# Designing a minibinder against a methyltransferase type 12 domain-containing protein

The target is a methyltransferase type 12 domain-containing protein from Alphaproteobacteria.

Target sequence: MRHYEACLDRHGDSHRGVDWPNPQDAETRYAVMLDLLAGGPDDASLLDVGCGAGHLLEHIRRHDRRIAYTGLDISPAFVELCRRKFPEQRFLCLDLLADDGLDTTFDYVVMNGVFTERVGLADAEMWDFFTRLVERAFDRCRLGIAFNVMSKHVDWERADLFHVSYDRMAEFVGRRLSRHYRFRADYGLYEFTTYVFRAPNTA

Starting binder, the first reference: SLEELLEFLLEQVEAQKEVMERMREKEQKKIERIRKNSDGDDADEKIKEVRKDYKFAFIFAYVQFKKNMKEIMEEIEEELE

Modelled complex:
Amino acid sequence: MRHYEACLDRHGDSHRGVDWPNPQDAETRYAVMLDLLAGGPDDASLLDVGCGAGHLLEHIRRHDRRIAYTGLDISPAFVELCRRKFPEQRFLCLDLLADDGLDTTFDYVVMNGVFTERVGLADAEMWDFFTRLVERAFDRCRLGIAFNVMSKHVDWERADLFHVSYDRMAEFVGRRLSRHYRFRADYGLYEFTTYVFRAPNTA
Amino acid sequence: SLEELLEFLLEQVEAQKEVMERMREKEQKKIERIRKNSDGDDADEKIKEVRKDYKFAFIFAYVQFKKNMKEIMEEIEEELE
Repeated sequence: MRHYEACLDRHGDSHRGVDWPNPQDAETRYAVMLDLLAGGPDDASLLDVGCGAGHLLEHIRRHDRRIAYTGLDISPAFVELCRRKFPEQRFLCLDLLADDGLDTTFDYVVMNGVFTERVGLADAEMWDFFTRLVERAFDRCRLGIAFNVMSKHVDWERADLFHVSYDRMAEFVGRRLSRHYRFRADYGLYEFTTYVFRAPNTA
Repeated sequence: SLEELLEFLLEQVEAQKEVMERMREKEQKKIERIRKNSDGDDADEKIKEVRKDYKFAFIFAYVQFKKNMKEIMEEIEEELE
């Protein structure tokens, strides 16, 4: 972590100089996540998995997007914070991987920044965690999901981050979820976003 | 304020402990139910799958905790500037 943070500071435009997200990079990630909804229905329902303090919702509101947003986080403290900040929005306090899982489905599910760090797991174990959570999110969507991981097409892989090759991602997604997928890696960050749709998407 | 942010940080740590405890209790209850309702290799296979589900549920809870702590620390840094 510390070595790669120093590398990012040398290459990135971070005004914090530590492992803090650049505000412009965060806004870019939100816009890229919401690209999932392009060509979809008006007022589409969206589940924001790991919603934290509701920053994606703030982005949605600033850009006047018509999205039926629901936030999901396991932290009662953050869910309570979000309910005070956004009293007319729905927030759920639960874990998608536990038995008390979500009964409701959504048009779309997004997982922004959930798979960035390896959190001390070996590659095989991180892969099992990643695939299980993505499969659960796909089970909750009617139309599609989006999520991001670190790219292997970088000058320098960080040992503390979860880097995935396009071939490995395509094999997983195509075999377990849907052949209707799209990768996006053109937004100036060291990650890529995967969009997986239940049906062909020509938008 | 800084004091409010520090109080929220402590609240988040306490909430995490409660989340972990509830998840351990749910896992144990599910395993006990399987042992009552199944036998032999069938019970063993079901228990292994439950343990795997909860292992990854604990990991995901930790991932969310780290993300949330980072957000709080960013707010603290802004208050100190």

All structures and outcomes here are computed predictions, not laboratory measurements.

1. What does p.Glu11Gln + p.Lys67Glu do to the binder? Prediction: the pair is expected to destabilize the complex, so the reference stays. Lys67, on binder helix 2, hydrogen-bonds to the backbone of target Gly50 and Asn112. Glutamate loses both bonds and brings a negative charge near target Glu117, a likely source of repulsion. Position 11, on helix 1, only grazes target Ala77 with either side chain.

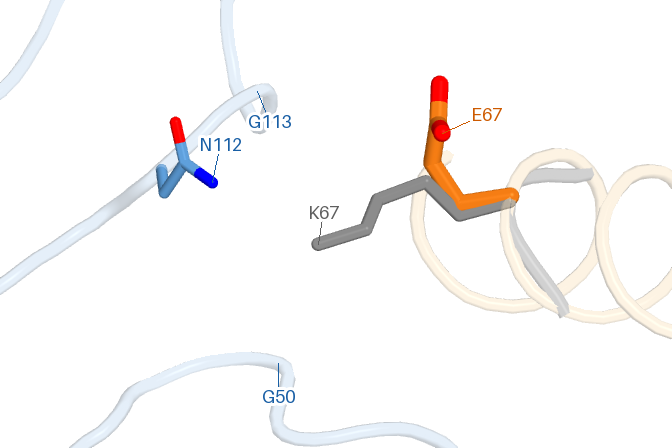
The p.Lys67Glu change, with the old side chain in gray, the new one in orange and target Gly50, Asn112 and Gly113 in blue. Only one of the repeated predictions is pictured each time, with dashes for its possible hydrogen bonds; a bond that most other predictions lack is treated as absent in the text.

2. How does p.Asp53Gln + p.Phe56Lys fare? Prediction: a large predicted loss, and the candidate is dropped. On helix 2 of the reference, Asp53 forms a salt bridge with target Arg132, while Phe56 lies against target Asp128, Phe129 and Arg132. The candidate cannot be placed reliably on the target, so its contacts are unknown. Removing an acid and trading a ring for a positive charge, both beside an arginine, is plausibly the problem.

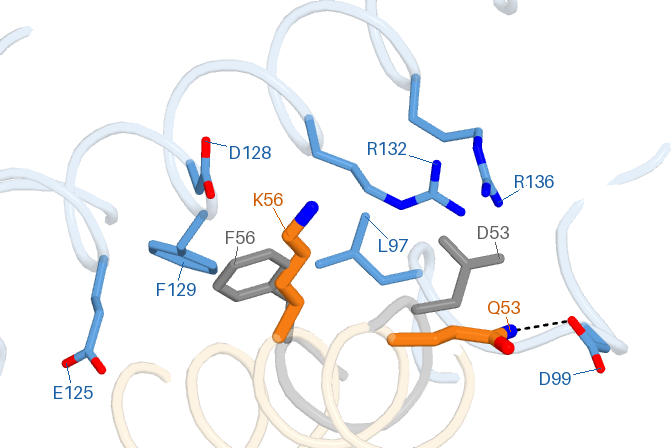
The p.Asp53Gln + p.Phe56Lys changes, with target Leu97, Asp99, Glu125, Asp128, Phe129, Arg132 and Arg136.

3. What follows from p.Ala61Leu + p.Met73Leu? Prediction: the candidate underperforms in silico and is set aside. On helix 2, Leu61 presses against target Ile74, which alanine only brushes, while position 73 makes no lasting contact either way. Some contacts appear elsewhere, but binder Ala15, Ala57 and Val63 lose packing, so the added bulk may disturb how the helices sit.

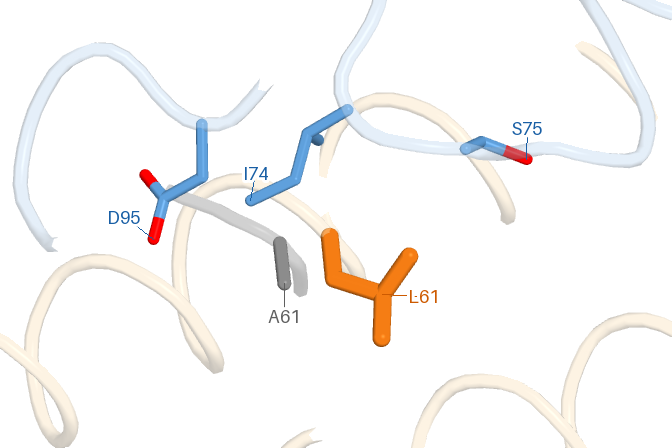
The p.Ala61Leu change beside target Ile74, Ser75 and Asp95.

4. What is the effect of p.Met23Leu + p.Gln64Arg? Prediction: modelled binding is weaker, and the reference holds. Binder Gln64, on helix 2, rests on target Ile74 and hydrogen-bonds to its backbone. Arginine bonds instead to the backbone of target Gly50 and pairs with target Asp73. However, binder Lys67 loses its own bond to Gly50, and binder Phe60 leaves target Val49 and Val114, suggesting that arginine gains at its neighbours' expense. Position 23 stays marginal.

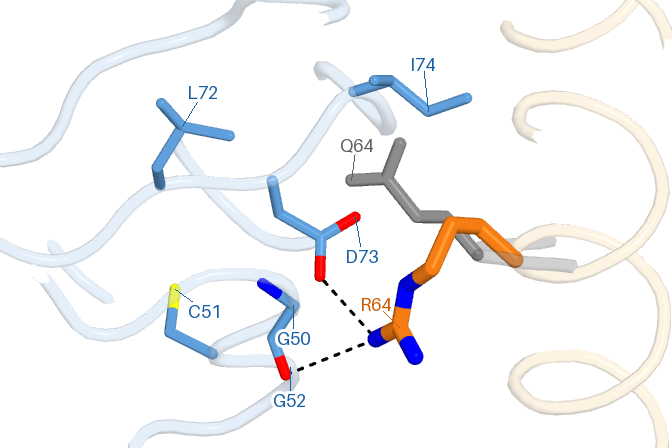
The p.Gln64Arg change among target Gly50, Cys51, Gly52, Leu72, Asp73 and Ile74.

5. How does p.Lys66Tyr + p.Glu74Lys compare with the reference? Prediction: the pair is expected to be harmless but brings no advantage, so it is not kept. On helix 2, Tyr66 replaces a salt bridge to target Glu117 with packing against Glu117 and Val119. Binder position 74 stays on target Trp20 and swaps packing on Pro21 for a hydrogen bond to its backbone. These look like even trades.

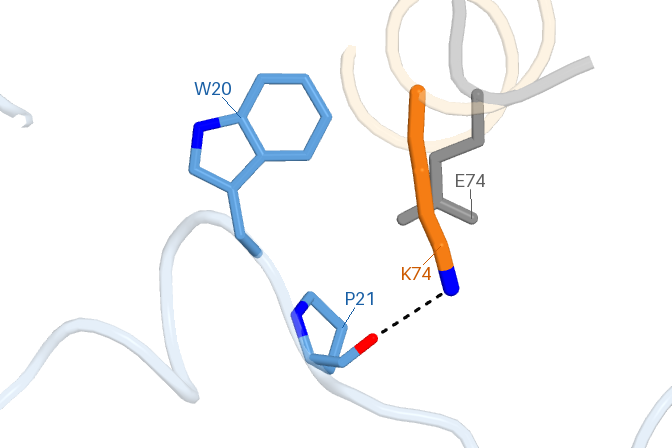
The p.Glu74Lys change next to target Trp20 and Pro21.

6. What happens with p.Tyr54Val + p.Phe60Leu? Prediction: the changes are computed to be harmful and are discarded. Phe60, on binder helix 2, reaches a hydrophobic pocket formed by target Val49, Val114, Phe129 and Leu133. Leucine retains only Phe129, and the binder shifts. Since binder Tyr54 merely skims target Ala98, an underfilled pocket seems the likelier cause.

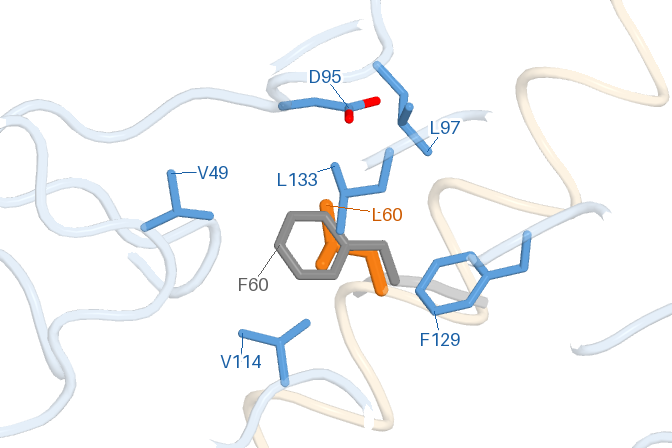
The p.Phe60Leu change with target Val49, Asp95, Leu97, Val114, Phe129 and Leu133.

7. Where does p.Phe8Ile + p.Gln12Arg lead? Prediction: to a predicted loss, leaving the reference in place. On helix 1, Phe8 covers target Ala77, Phe78 and Leu81, whereas isoleucine finds no steady partner. Binder Arg12 leans on target Ala77 and Phe78 but lacks glutamine's hydrogen bond to Ser75. Either missing interaction could be responsible.

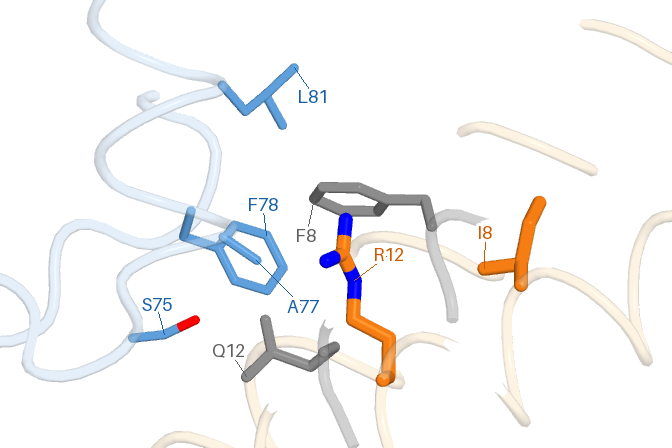
The p.Phe8Ile + p.Gln12Arg changes near target Ser75, Ala77, Phe78 and Leu81.

8. What comes of p.Gln12Glu + p.Glu81Gln? Prediction: the candidate outperforms in silico and becomes the reference. Binder Glu12 keeps the hydrogen bond to target Ser75 and the packing on Phe78, and its carboxylate may accept that bond more strongly than an amide does. Binder position 81, at the chain's end, has no stable contact. Elsewhere, binder Phe60 gains target Ile74 and binder Lys67 gains target Gly113, but some polar links disappear, so the contacts do not fully explain the gain.

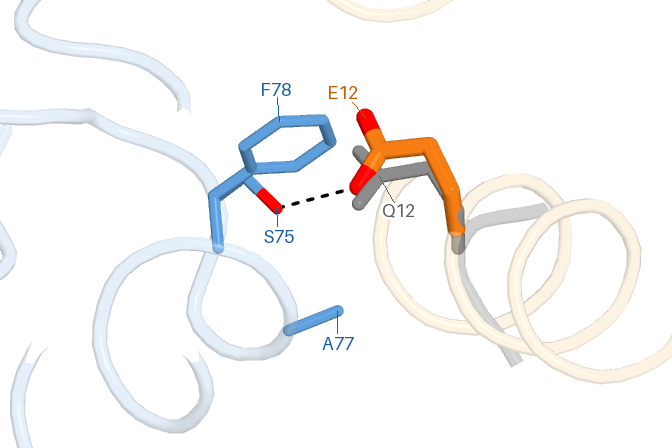
The p.Gln12Glu change beside target Ser75, Ala77 and Phe78.

9. How does the complex respond to p.Val19Phe + p.Ala57Glu? Prediction: computed binding is weaker, and neither change is kept. On helix 2, Glu57 touches target Leu97 and Ala98 as alanine does, but its charge lies near target Asp95, which probably repels it. On helix 1, Phe19 keeps target Ile74 and exchanges Pro76 for Asp95. Binder Phe60 and Ala61 both lose Ile74, so crowding may contribute too.

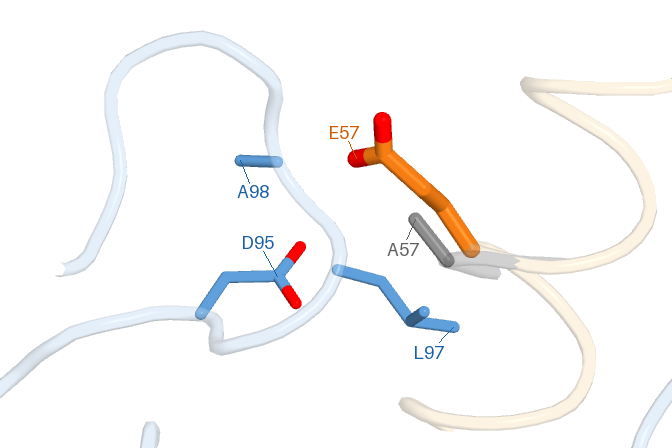
The p.Ala57Glu change with target Asp95, Leu97 and Ala98.

10. What does p.Lys30Arg + p.Lys66Glu bring? Prediction: modelled binding is essentially unchanged, so the reference stays. On helix 1, Arg30 turns a glancing contact into a salt bridge with target Asp99. Binder Glu66 gives up the bridge to target Glu117 and rests on Val119. Binder Lys70 now pairs with Glu117, which may cushion the charge reversal.

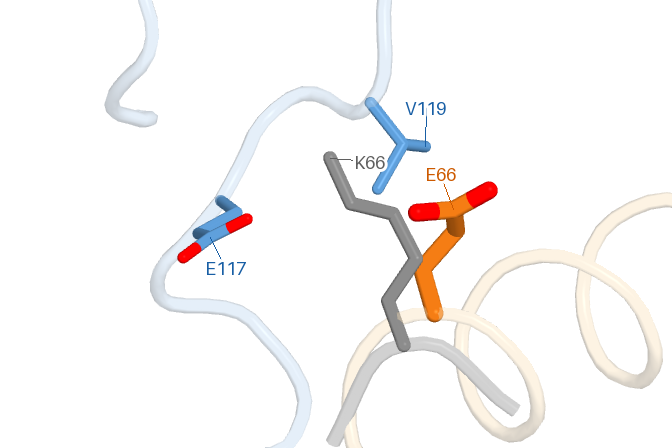
The p.Lys66Glu change next to target Glu117 and Val119.

11. What about p.Ala15Tyr + p.Lys67Phe? Prediction: the pair is expected to destabilize the complex severely and is rejected. On helix 1, Tyr15 keeps target Pro76 and adds Ala77. Binder Phe67 has no lasting contact, losing lysine's hydrogen bond to the target Gly50 backbone and its packing on Gly113. Together with candidate 1, this suggests that the site wants a slender hydrogen-bond donor, although neither candidate isolates position 67.

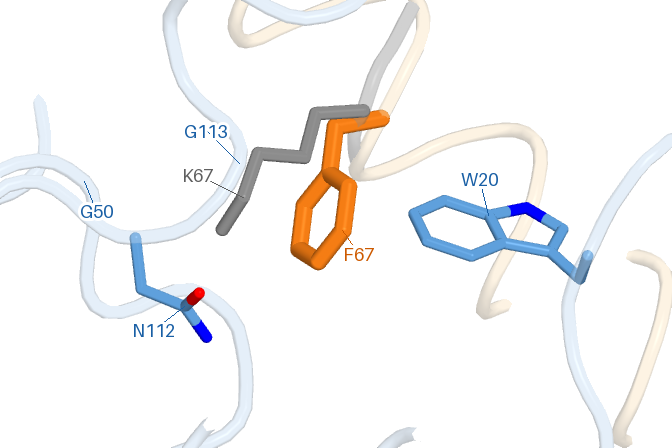
The p.Lys67Phe change with target Trp20, Gly50, Asn112 and Gly113.

12. How does p.Phe8Leu + p.Lys66Asn perform? Prediction: it roughly ties with the reference in silico and is not adopted. Binder Leu8 loses target Ala77 and Leu81 but, unlike the earlier isoleucine, holds on to Phe78, which may be enough. Binder Asn66 replaces the salt bridge to target Glu117 with a hydrogen bond and touches Val119, another sign of a tolerant position.

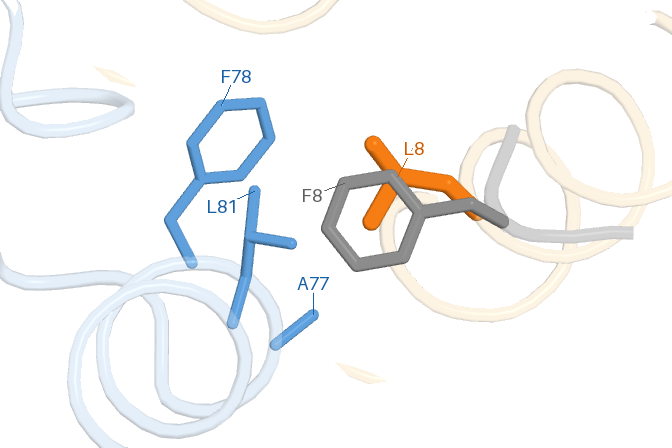
The p.Phe8Leu change near target Ala77, Phe78 and Leu81.

13. What results from p.Phe60Trp + p.Asn68Leu? Prediction: a predicted loss, so the reference stands. Binder Trp60 gives up target Val114 while reaching Val49, Leu72 and Leu96. Further along helix 2, Leu68 stays on target Phe78 but cannot make asparagine's hydrogen bond to Asp73. The binder shifts, and its Phe8 comes away from target Ala77, Phe78 and Leu81. The larger ring, the missing bond or both may drive that movement.

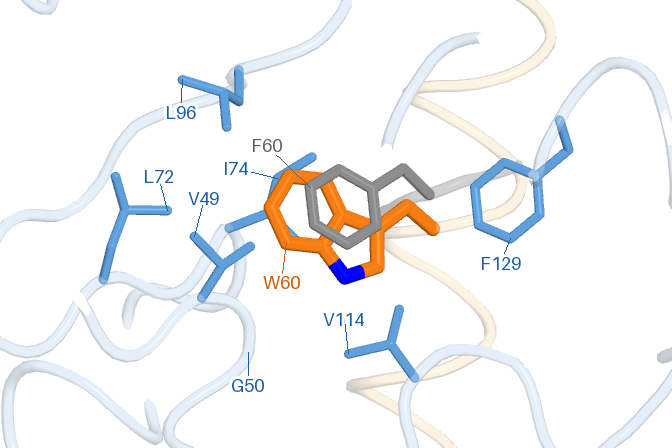
The p.Phe60Trp change among target Val49, Gly50, Leu72, Ile74, Leu96, Val114 and Phe129.

14. How does p.Gln64Ser + p.Asn68Leu turn out? Prediction: computed binding is far weaker, and the candidate is dropped. Binder Ser64 trades packing on target Ile74 for a hydrogen bond to Asp73, the partner that binder position 68 loses. Again the binder shifts and its Phe8 loses its packing. The repetition points to p.Asn68Leu, and the smaller side chain at position 64 may add to the cost.

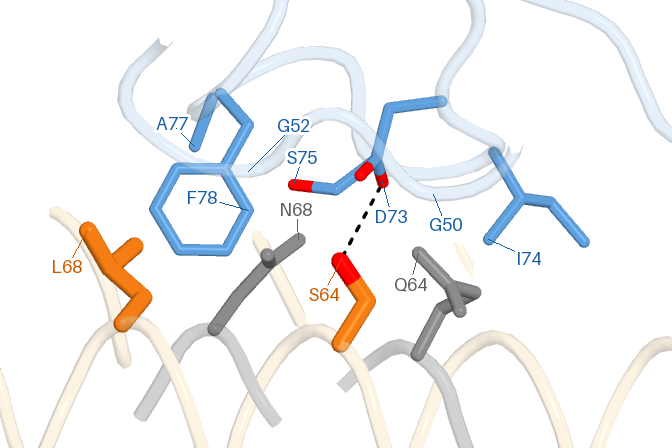
The p.Gln64Ser + p.Asn68Leu changes with target Gly50, Gly52, Asp73, Ile74, Ser75, Ala77 and Phe78.

15. What does p.Ala57Val + p.Gln64Phe do? Prediction: the pair is expected to stabilize the complex and is carried forward. Binder Val57 keeps alanine's contacts with target Leu97 and Ala98 without adding a charge. At binder position 64, phenylalanine leaves target Ile74 for Val49, Gly50, Val114 and Leu133, while binder Phe60 gains target Asp95 and Leu96. The two rings probably fill the hydrophobic pocket more completely than one, though valine's share of the gain cannot be separated.

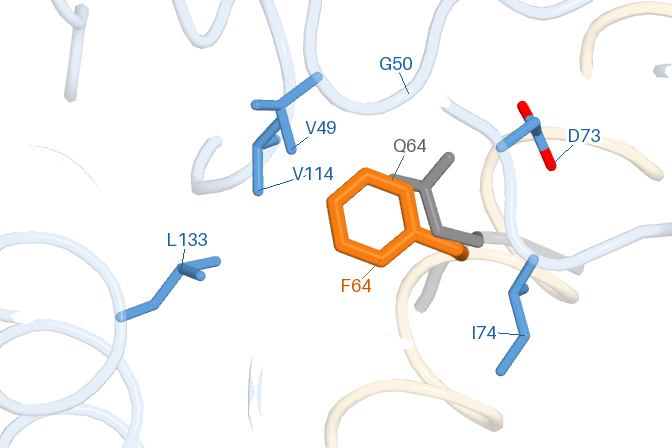
The p.Gln64Phe change among target Val49, Gly50, Asp73, Ile74, Val114 and Leu133.

Candidate 15 is the best design overall. It carries p.Gln12Glu + p.Ala57Val + p.Gln64Phe + p.Glu81Gln, far outperforms the starting binder in silico and has a confidently modelled interface.

Final sequence: SLEELLEFLLEEVEAQKEVMERMREKEQKKIERIRKNSDGDDADEKIKEVRKDYKFVFIFAYVFFKKNMKEIMEEIEEELQ

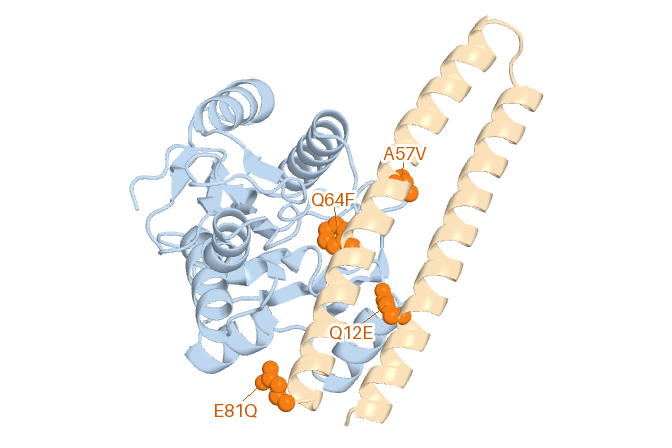
The whole final complex, with the target in pale blue, the binder in pale orange and the side chains that differ from the start as orange spheres.

For this target, the predictions favor a hydrophobic centre on binder helix 2. Phe56, Phe60 and Phe64 together cover target Val49, Ile74, Val114, Phe129 and Leu133, with a small nonpolar residue at binder position 57 beside them. Polar anchors flank this centre: binder Asp53 pairs with target Arg132, binder Lys67 bonds to the target Gly50 backbone, and binder Asn68 bonds to target Asp73. On helix 1, the predictions favor phenylalanine or leucine at position 8 against target Phe78, and glutamate at position 12 facing target Ser75. Binder position 66 accepts varied chemistry.

Because the changes come in pairs, what to avoid at each position is an inference. The predictions disfavor lysine at binder position 56, an acid at 57, a smaller or larger side chain at 60, extra bulk at 61, arginine or serine at 64, and losing the hydrogen bonds at 12, 67 or 68. They also warn against adding contacts at the expense of the anchors already in place.